# Reshaping an antibody against KhpA

The antibody Fv studied here covers a largely helical surface of the bacterial RNA-binding protein KhpA. That surface combines exposed hydrophobic side chains with a short loop carrying an acidic residue.

Target sequence: MIEELVEYVAKSLADNPNVVQVTKTSKPRGVTYTLFLDPNDMGRVIGRNGRVAKAIRTLVSIAATREGIKAELEIRESGKA

Starting design: VH: QVQLVQSGAEVKKPGSSVKVSCKASGGTFRLLKISWVRQAPGQGLEWMGWILPIIGIANYAQKFQGRVIITADESSNTAYMELNSLKSEDTAVYYCAKIYHRGSSSSSDEFSRYFDIWGQGTMVTVSS VL: DIVLTQTPLSLPVSLGDQASISCRSSQSLVGSGRYLYLHWYLQKPGQSPKLLIYKASNRASGVPDRFSGSGSGTDFTLKISRVEAEDLGVYFCSQGFSPRSYTFGAGTKLELK

Folding the sequences together gives this model.
């Protein structure tokens, strides 16, 4: 599942892997995956110049295409609305 | 069970480069996190960096930043470590090692950041 | 970088002795959710390191129960209740508190008197 794959990758990079969560939201135009991170992990998972975030988005895009869906990735701090 | 098999010993001159390979079997390569650790003769262990093949992202120890390149080839299930501008103090055994990844979804052992499987080591000797 | 200080650096023993090895960290290794990022490896002569204890106190598969690990925070101990010949080698503690930096203690050589 795309959620499990994103979760695995984020946990592998995060200082605090036990708060990493991924949720799936279905919308009329596709699926949004929301990755929640500890605030201290935001800069680290996004990476310098957004390099890591881009790599995760590419992974999501490839996996979504193989499933025949459109998907996007949002990254948010755990515990924020 | 995952196994890691490394390339053979190398003798190099100062200023040259070395590229050591680490072939994985018995698992799903792109889901492994492969680390490189070295040990100079009679010395302790020194972490160099790791790669996460599924996204092609590597992370390097500050000491080696700029001299080491860690890559992965999913088609051959092989990780590589290239160390440039070799000096005599780079003489060491170079190990690849797998960072533990849990086998189940709810384990408290998940991502506990230890090296559970090690390659046999590759001796690299740098001498003039 | 987190510094791990092992004592002693050399531990001469007779077979059947108790052995105790200390590892002290320059900062706490307790992460969120009570994870202990301190691990122990044994490197026998001519071999690769092998995982012995993970998360301070959990024995790796195949490790005899004469090995036990304890400690939390900054102070950790590895004990061997009755040393056997196969236990000889160099013991390293290791920390993985951050996924971007791993460090090892200098090692403790367990050797016959």

All structures and binding outcomes here are predictions, untested by experiment. Binder residues are marked HC (heavy chain) or LC (light chain) and numbered sequentially along each chain; unmarked residues belong to the target. Each candidate is compared with the working design, the best so far.

## HC Leu52Val + HC Glu110Gln

Problem: Could you tell me whether these replacements improve predicted affinity?

Solution: No, predicted affinity drops sharply. HC Leu52 in CDR-H2 rests against Tyr8, whereas the shorter valine only grazes Tyr8 and Ser12. HC position 110 makes no lasting contact either way. Lost hydrophobic reach is a plausible cause, though the pair is not separated.

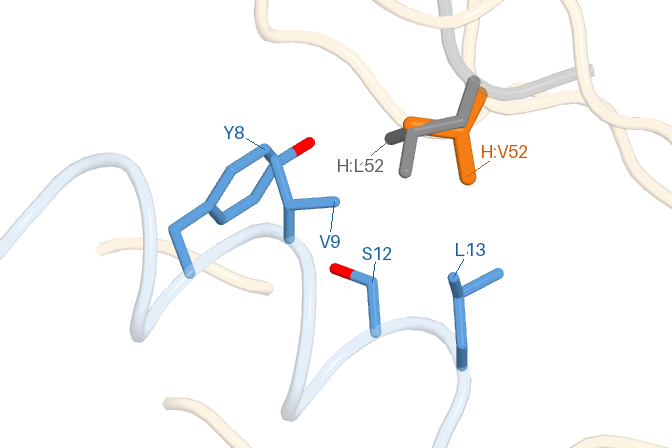
HC Leu52Val near Tyr8, Ser12 and Leu13, with the old side chain gray, the new one orange and target residues blue. These views use one predicted model apiece and draw its polar contacts as dashes; the text counts only contacts that most of the models share.

## HC Leu31Phe + HC Arg113Lys

Problem: Up, down or flat: where does predicted binding go?

Solution: Far down. HC Phe31 keeps leucine's contacts with Tyr8. In CDR-H3, HC Arg113 hydrogen-bonds to the backbone of Ala14 and Asp15, while lysine holds only Asp15 and leans on Pro17. Arginine's forked tip may bridge this loop better, but the bulkier phenylalanine could also contribute.

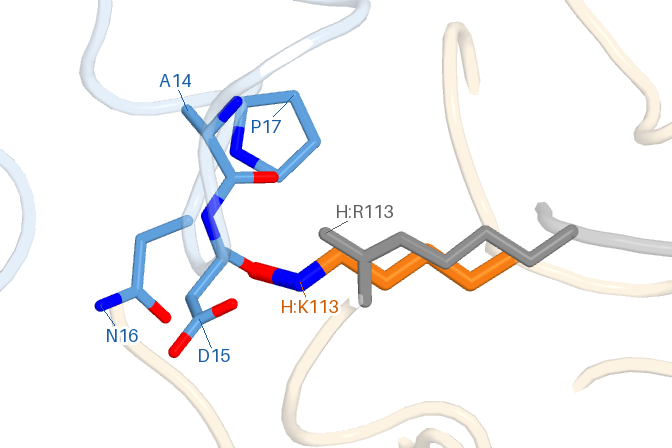
HC Arg113Lys beside Ala14, Asp15 and Pro17.

## HC Phe111Tyr + LC Ser98Gly

Problem: Is this candidate predicted to bind better, worse or the same?

Solution: About the same. HC Phe111 in CDR-H3 lies across Tyr8, Lys11, Ser12 and Pro17; tyrosine retains Lys11 and Pro17, apparently enough. Glycine in CDR-L3 gives up only a faint touch on Asp15.

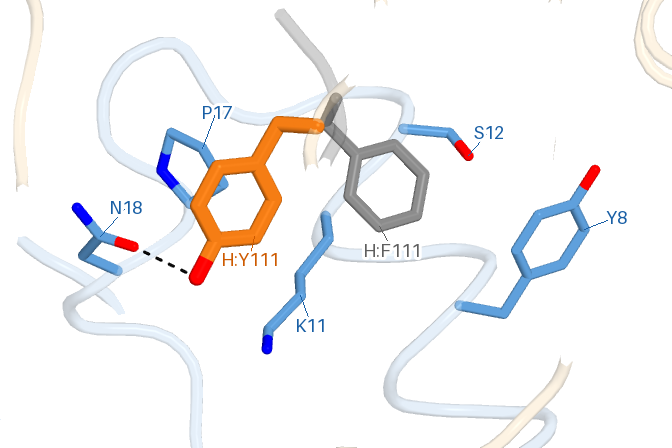
HC Phe111Tyr among Tyr8, Lys11, Ser12 and Pro17.

## HC Leu31Met + HC Phe111Tyr

Problem: I wonder, do these replacements make a weaker binder in the model?

Solution: Not weaker, just equivalent. Flexible methionine in CDR-H1 preserves the contacts with Tyr8, backbone hydrogen bond included, and also reaches Leu5. HC Tyr111 again keeps Lys11 and Pro17 while releasing Tyr8 and Ser12.

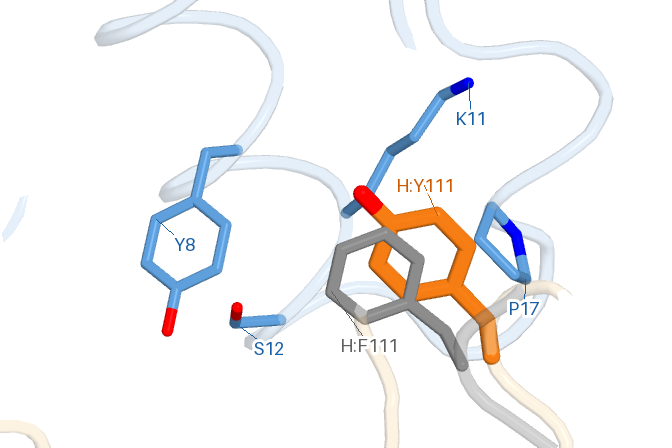
HC Phe111Tyr with Tyr8, Lys11, Ser12 and Pro17.

## HC Phe111Arg + LC Tyr35Asp

Problem: Would you say this pair improves computed affinity?

Solution: No, computed affinity drops. HC Arg111 meets Pro17 and Asn18 but leaves Tyr8, Lys11 and Ser12. In CDR-L1, aspartate loses tyrosine's contact with Asn18. A positive charge may be a poor substitute for a ring beside Lys11, although both replacements remove contacts.

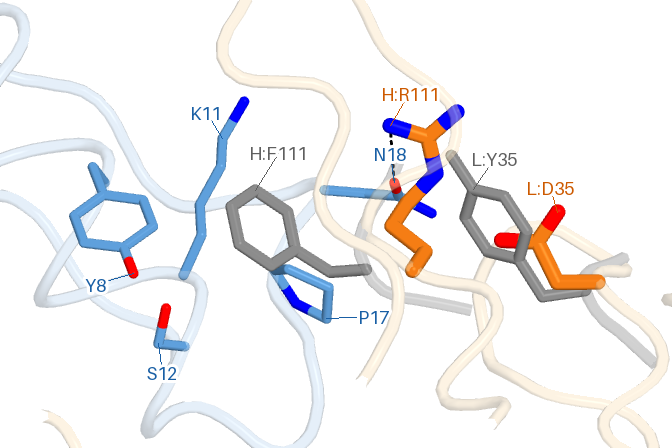
HC Phe111Arg + LC Tyr35Asp near Tyr8, Lys11, Pro17 and Asn18.

## HC Gly103Lys + LC Gly31Asn

Problem: Is modelled binding up, down or flat?

Solution: Up, and this candidate becomes the working design. Neither glycine holds the target, nor does HC Lys103, and LC Asn31 only brushes Asp15 and Asn16. Elsewhere, LC Ser98 gains a hydrogen bond to Asp15 and HC Trp50 meets Ser12, while hydrogen bonds from HC Lys33, HC Arg113 and LC Ser32 are lost. These contacts do not clearly explain the gain.

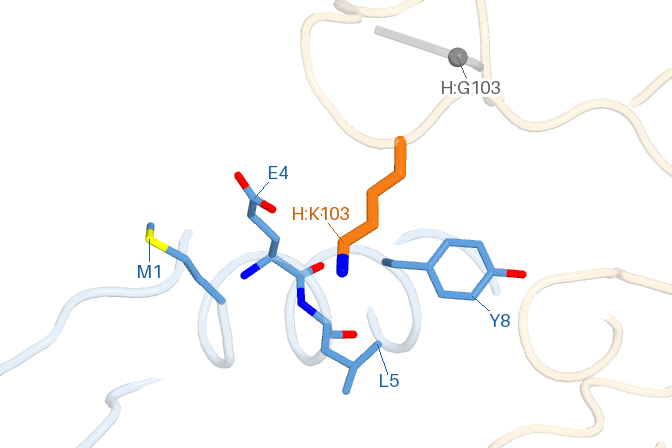
HC Gly103Lys near Glu4, Leu5 and Tyr8, with the old binder laid onto the new pose.

## LC Ser98Asp + LC Arg100Gly

Problem: Better, worse or the same as the working design, by prediction?

Solution: Worse. LC Ser98's hydrogen bond to Asp15 gives way to a like-charge encounter, and glycine erases LC Arg100's salt bridge to that residue. Relieving the repulsion between LC Arg100 and Arg44 seems not to compensate.

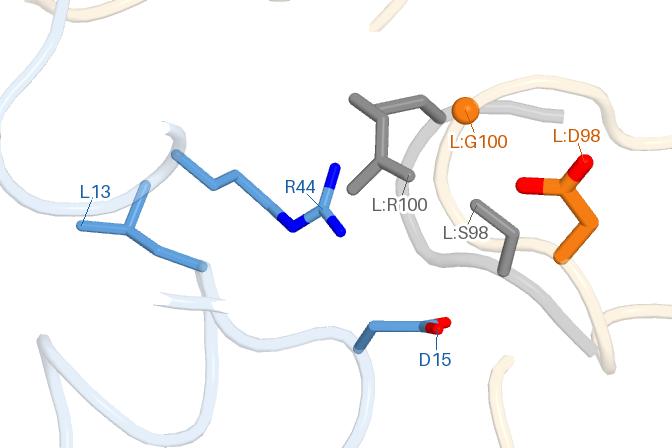
LC Ser98Asp + LC Arg100Gly around Leu13, Asp15 and Arg44.

## LC Ser98Thr + LC Pro99Val

Problem: Might these replacements weaken predicted binding?

Solution: No, predicted binding is stronger, and both are carried forward. Threonine trades serine's hydrogen bond for a snug contact with Asp15. Proline touches Ala14 and Asp15; valine instead touches Leu13 and Asp15 and forms a backbone hydrogen bond to Asp15. Unlike proline, valine has a backbone NH to donate, which may help. HC Leu52 also settles against Ser12 and Leu13.

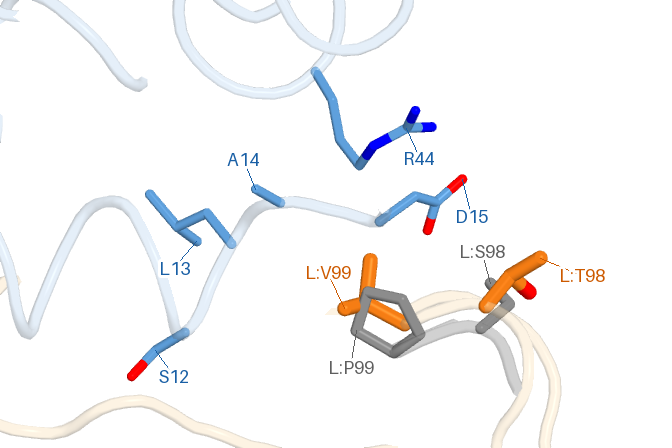
LC Ser98Thr + LC Pro99Val beside Leu13, Ala14 and Asp15.

## HC Ser104Tyr + HC Asp109Lys

Problem: Can you tell me whether expected affinity improves?

Solution: No, expected affinity is steady. Neither original CDR-H3 residue engages the target. Tyrosine now lies against Glu4, Leu5 and Tyr8, and lysine skims Asn18, yet the added contact brings no evident benefit.

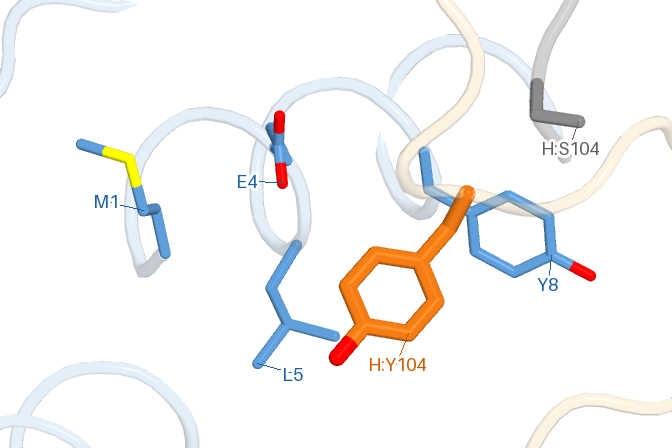
HC Ser104Tyr near Glu4, Leu5 and Tyr8, with the old binder laid onto the new pose.

## HC Leu31Phe + HC Ile55His

Problem: Does predicted binding go up, go down or stay flat?

Solution: It goes far down, and the pose changes. HC Ile55 in CDR-H2 nestles among Val9, Leu13, Ala55, Ile56 and Leu59. Histidine ends up near Gln21, Phe36 and Gly79, while HC Phe31 exchanges Tyr8 for Phe36 and Arg76. A polar ring probably suits the hydrophobic patch poorly, but phenylalanine remains a suspect too.

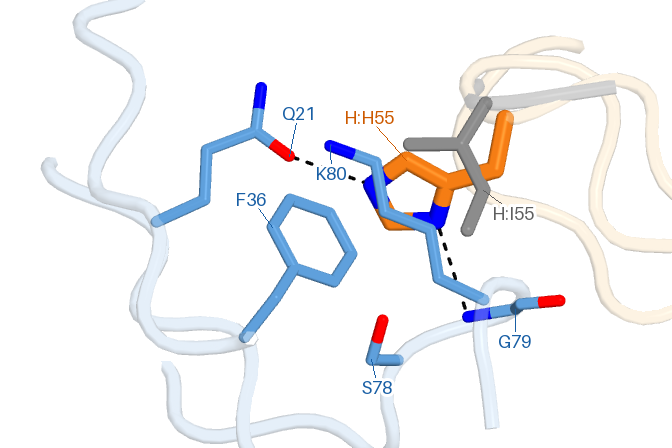
HC Ile55His with Gln21, Phe36 and Gly79, the old binder laid onto the new pose.

## LC Gly33Asp + LC Val99Ala

Problem: Is this variant better, worse or the same in the model?

Solution: Worse. Alanine keeps the backbone hydrogen bond to Asp15 but loses valine's packing against Leu13 and Asp15. LC Asp33 adds a contact with Asn18 where glycine has none. Valine's bulk probably matters, though aspartate's effect is not isolated.

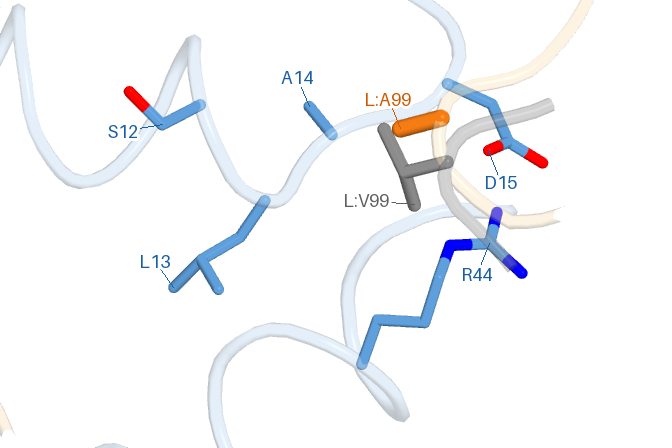
LC Val99Ala beside Leu13 and Asp15.

## HC Phe111Glu + HC Arg113Asp

Problem: I wonder whether this pair gives a weaker predicted binder?

Solution: Yes, a much weaker one by prediction. Neither acidic residue holds the target, so the ring's coverage from Tyr8 to Pro17 and arginine's hydrogen bonds both disappear. Aspartate cannot donate those bonds and may be repelled by Asp15.

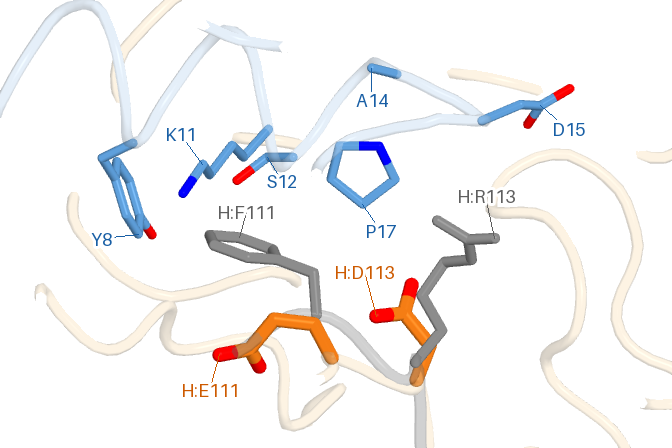
HC Phe111Glu + HC Arg113Asp near Tyr8, Lys11, Ala14, Asp15 and Pro17.

## HC His101Val + HC Ser112Val

Problem: Do these replacements improve modelled affinity?

Solution: No, modelled affinity holds steady. HC Val101 leans on Tyr8 as histidine does, so a ring seems unnecessary at this CDR-H3 position. HC position 112 stays out of contact.

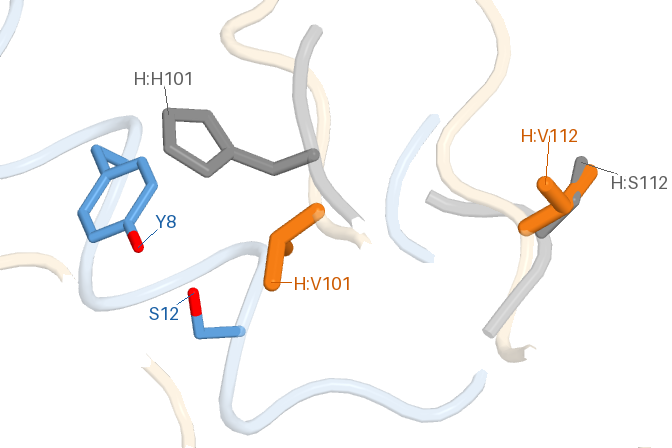
HC His101Val + HC Ser112Val near Tyr8 and Ser12.

## LC Tyr35Asp + LC Thr98Ser

Problem: Up, down or flat for computed binding?

Solution: Flat. Aspartate abandons tyrosine's contacts with Pro17 and Asn18, while serine regains its hydrogen bond to Asp15. Either both changes matter little or they offset each other.

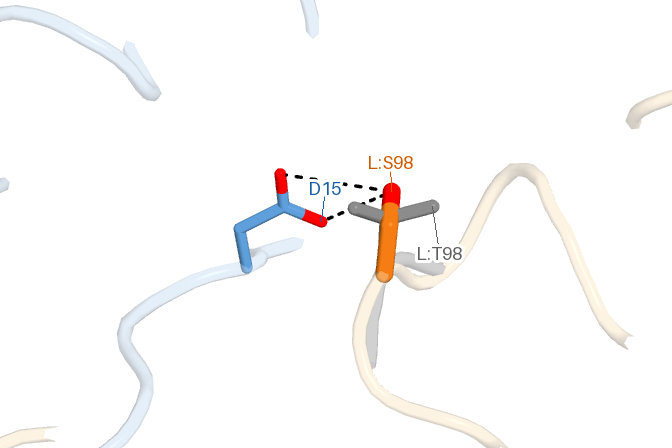
LC Thr98Ser beside Asp15.

## LC Arg34Gly + LC Tyr35Asp

Problem: Should we expect better, worse or the same binding?

Solution: About the same is predicted. LC position 34 has no persistent contact before or after. LC Asp35 replaces the ring's contacts with a hydrogen bond to Asn18. This second tolerated aspartate suggests that HC Phe111Arg accounts for the earlier drop, although the background differs.

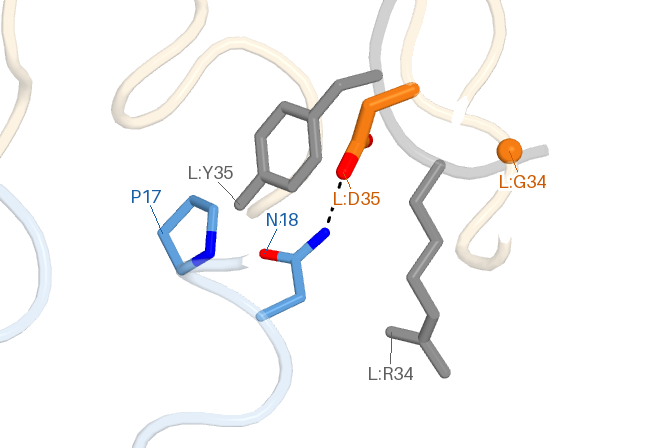
LC Arg34Gly + LC Tyr35Asp near Pro17 and Asn18.

## HC Arg113Pro + LC Arg100His

Problem: Could this pair make a weaker binder in the model?

Solution: Yes, far weaker in the model. Proline loses arginine's hold on Ala14 and Asp15. LC His100 hydrogen-bonds to Arg44 and the Leu13 backbone but forfeits the Asp15 salt bridge. Removing both arginines from around Asp15 is the likely cost.

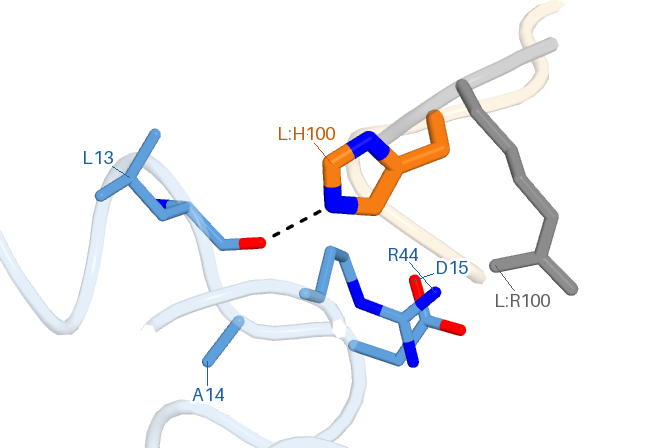
LC Arg100His among Leu13, Asp15 and Arg44.

## HC Phe111Trp + LC Tyr35Thr

Problem: Would you kindly tell me whether predicted affinity improves?

Solution: No, predicted affinity is steady. Tryptophan covers Tyr8, Lys11 and Pro17, giving up only Ser12, while threonine lets go of Pro17 and Asn18. A ring again seems welcome at HC position 111 and optional at LC position 35.

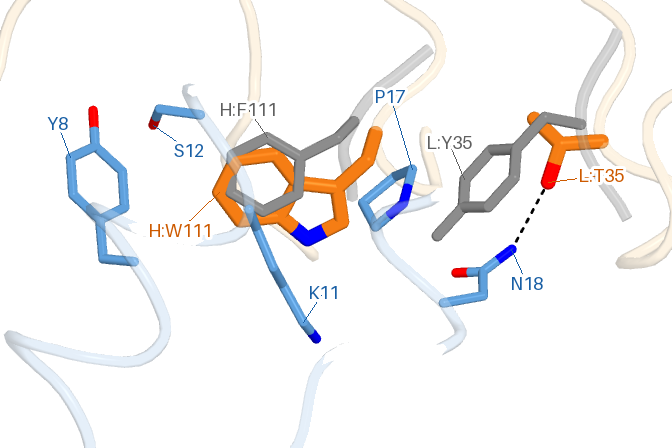
HC Phe111Trp + LC Tyr35Thr near Tyr8, Lys11, Pro17 and Asn18.

## What the predictions favor

The best design carries HC Gly103Lys + LC Gly31Asn + LC Ser98Thr + LC Pro99Val. It is predicted to bind better than the start, with a confidently modelled interface in which LC Asn31 hydrogen-bonds to Asn16.

Final design: VH: QVQLVQSGAEVKKPGSSVKVSCKASGGTFRLLKISWVRQAPGQGLEWMGWILPIIGIANYAQKFQGRVIITADESSNTAYMELNSLKSEDTAVYYCAKIYHRKSSSSSDEFSRYFDIWGQGTMVTVSS VL: DIVLTQTPLSLPVSLGDQASISCRSSQSLVNSGRYLYLHWYLQKPGQSPKLLIYKASNRASGVPDRFSGSGSGTDFTLKISRVEAEDLGVYFCSQGFTVRSYTFGAGTKLELK

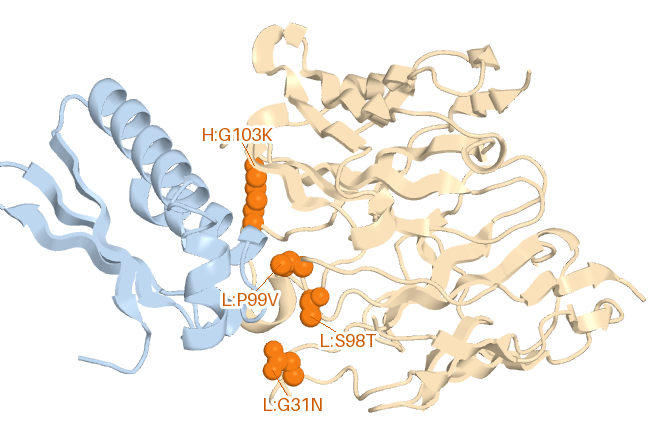
The whole final complex, with the target pale blue, the binder pale orange and side chains that differ from the start as orange spheres.

Because replacements come in pairs, single-position preferences are inferences. On the helices, the predictions favor hydrophobic coverage: HC Leu52 against Ser12 and Leu13, and HC Ile55, flanked by HC Ile54 and HC Ile57, on the patch around Ala55 and Leu59. HC position 111 takes phenylalanine, tyrosine or tryptophan over Lys11 and Pro17, and HC position 31 accepts leucine or methionine.

Around Asp15, they favor HC Arg113 for backbone hydrogen bonds, LC Arg100 for the salt bridge, LC Val99 for packing and a backbone bond, and serine or threonine at LC position 98. LC position 35 and HC position 101 appear more forgiving.

The predictions argue against replacing either arginine, adding negative charge beside Asp15, putting a charged residue at HC position 111, shrinking HC Leu52 or LC Val99, or introducing HC Phe31 or HC His55.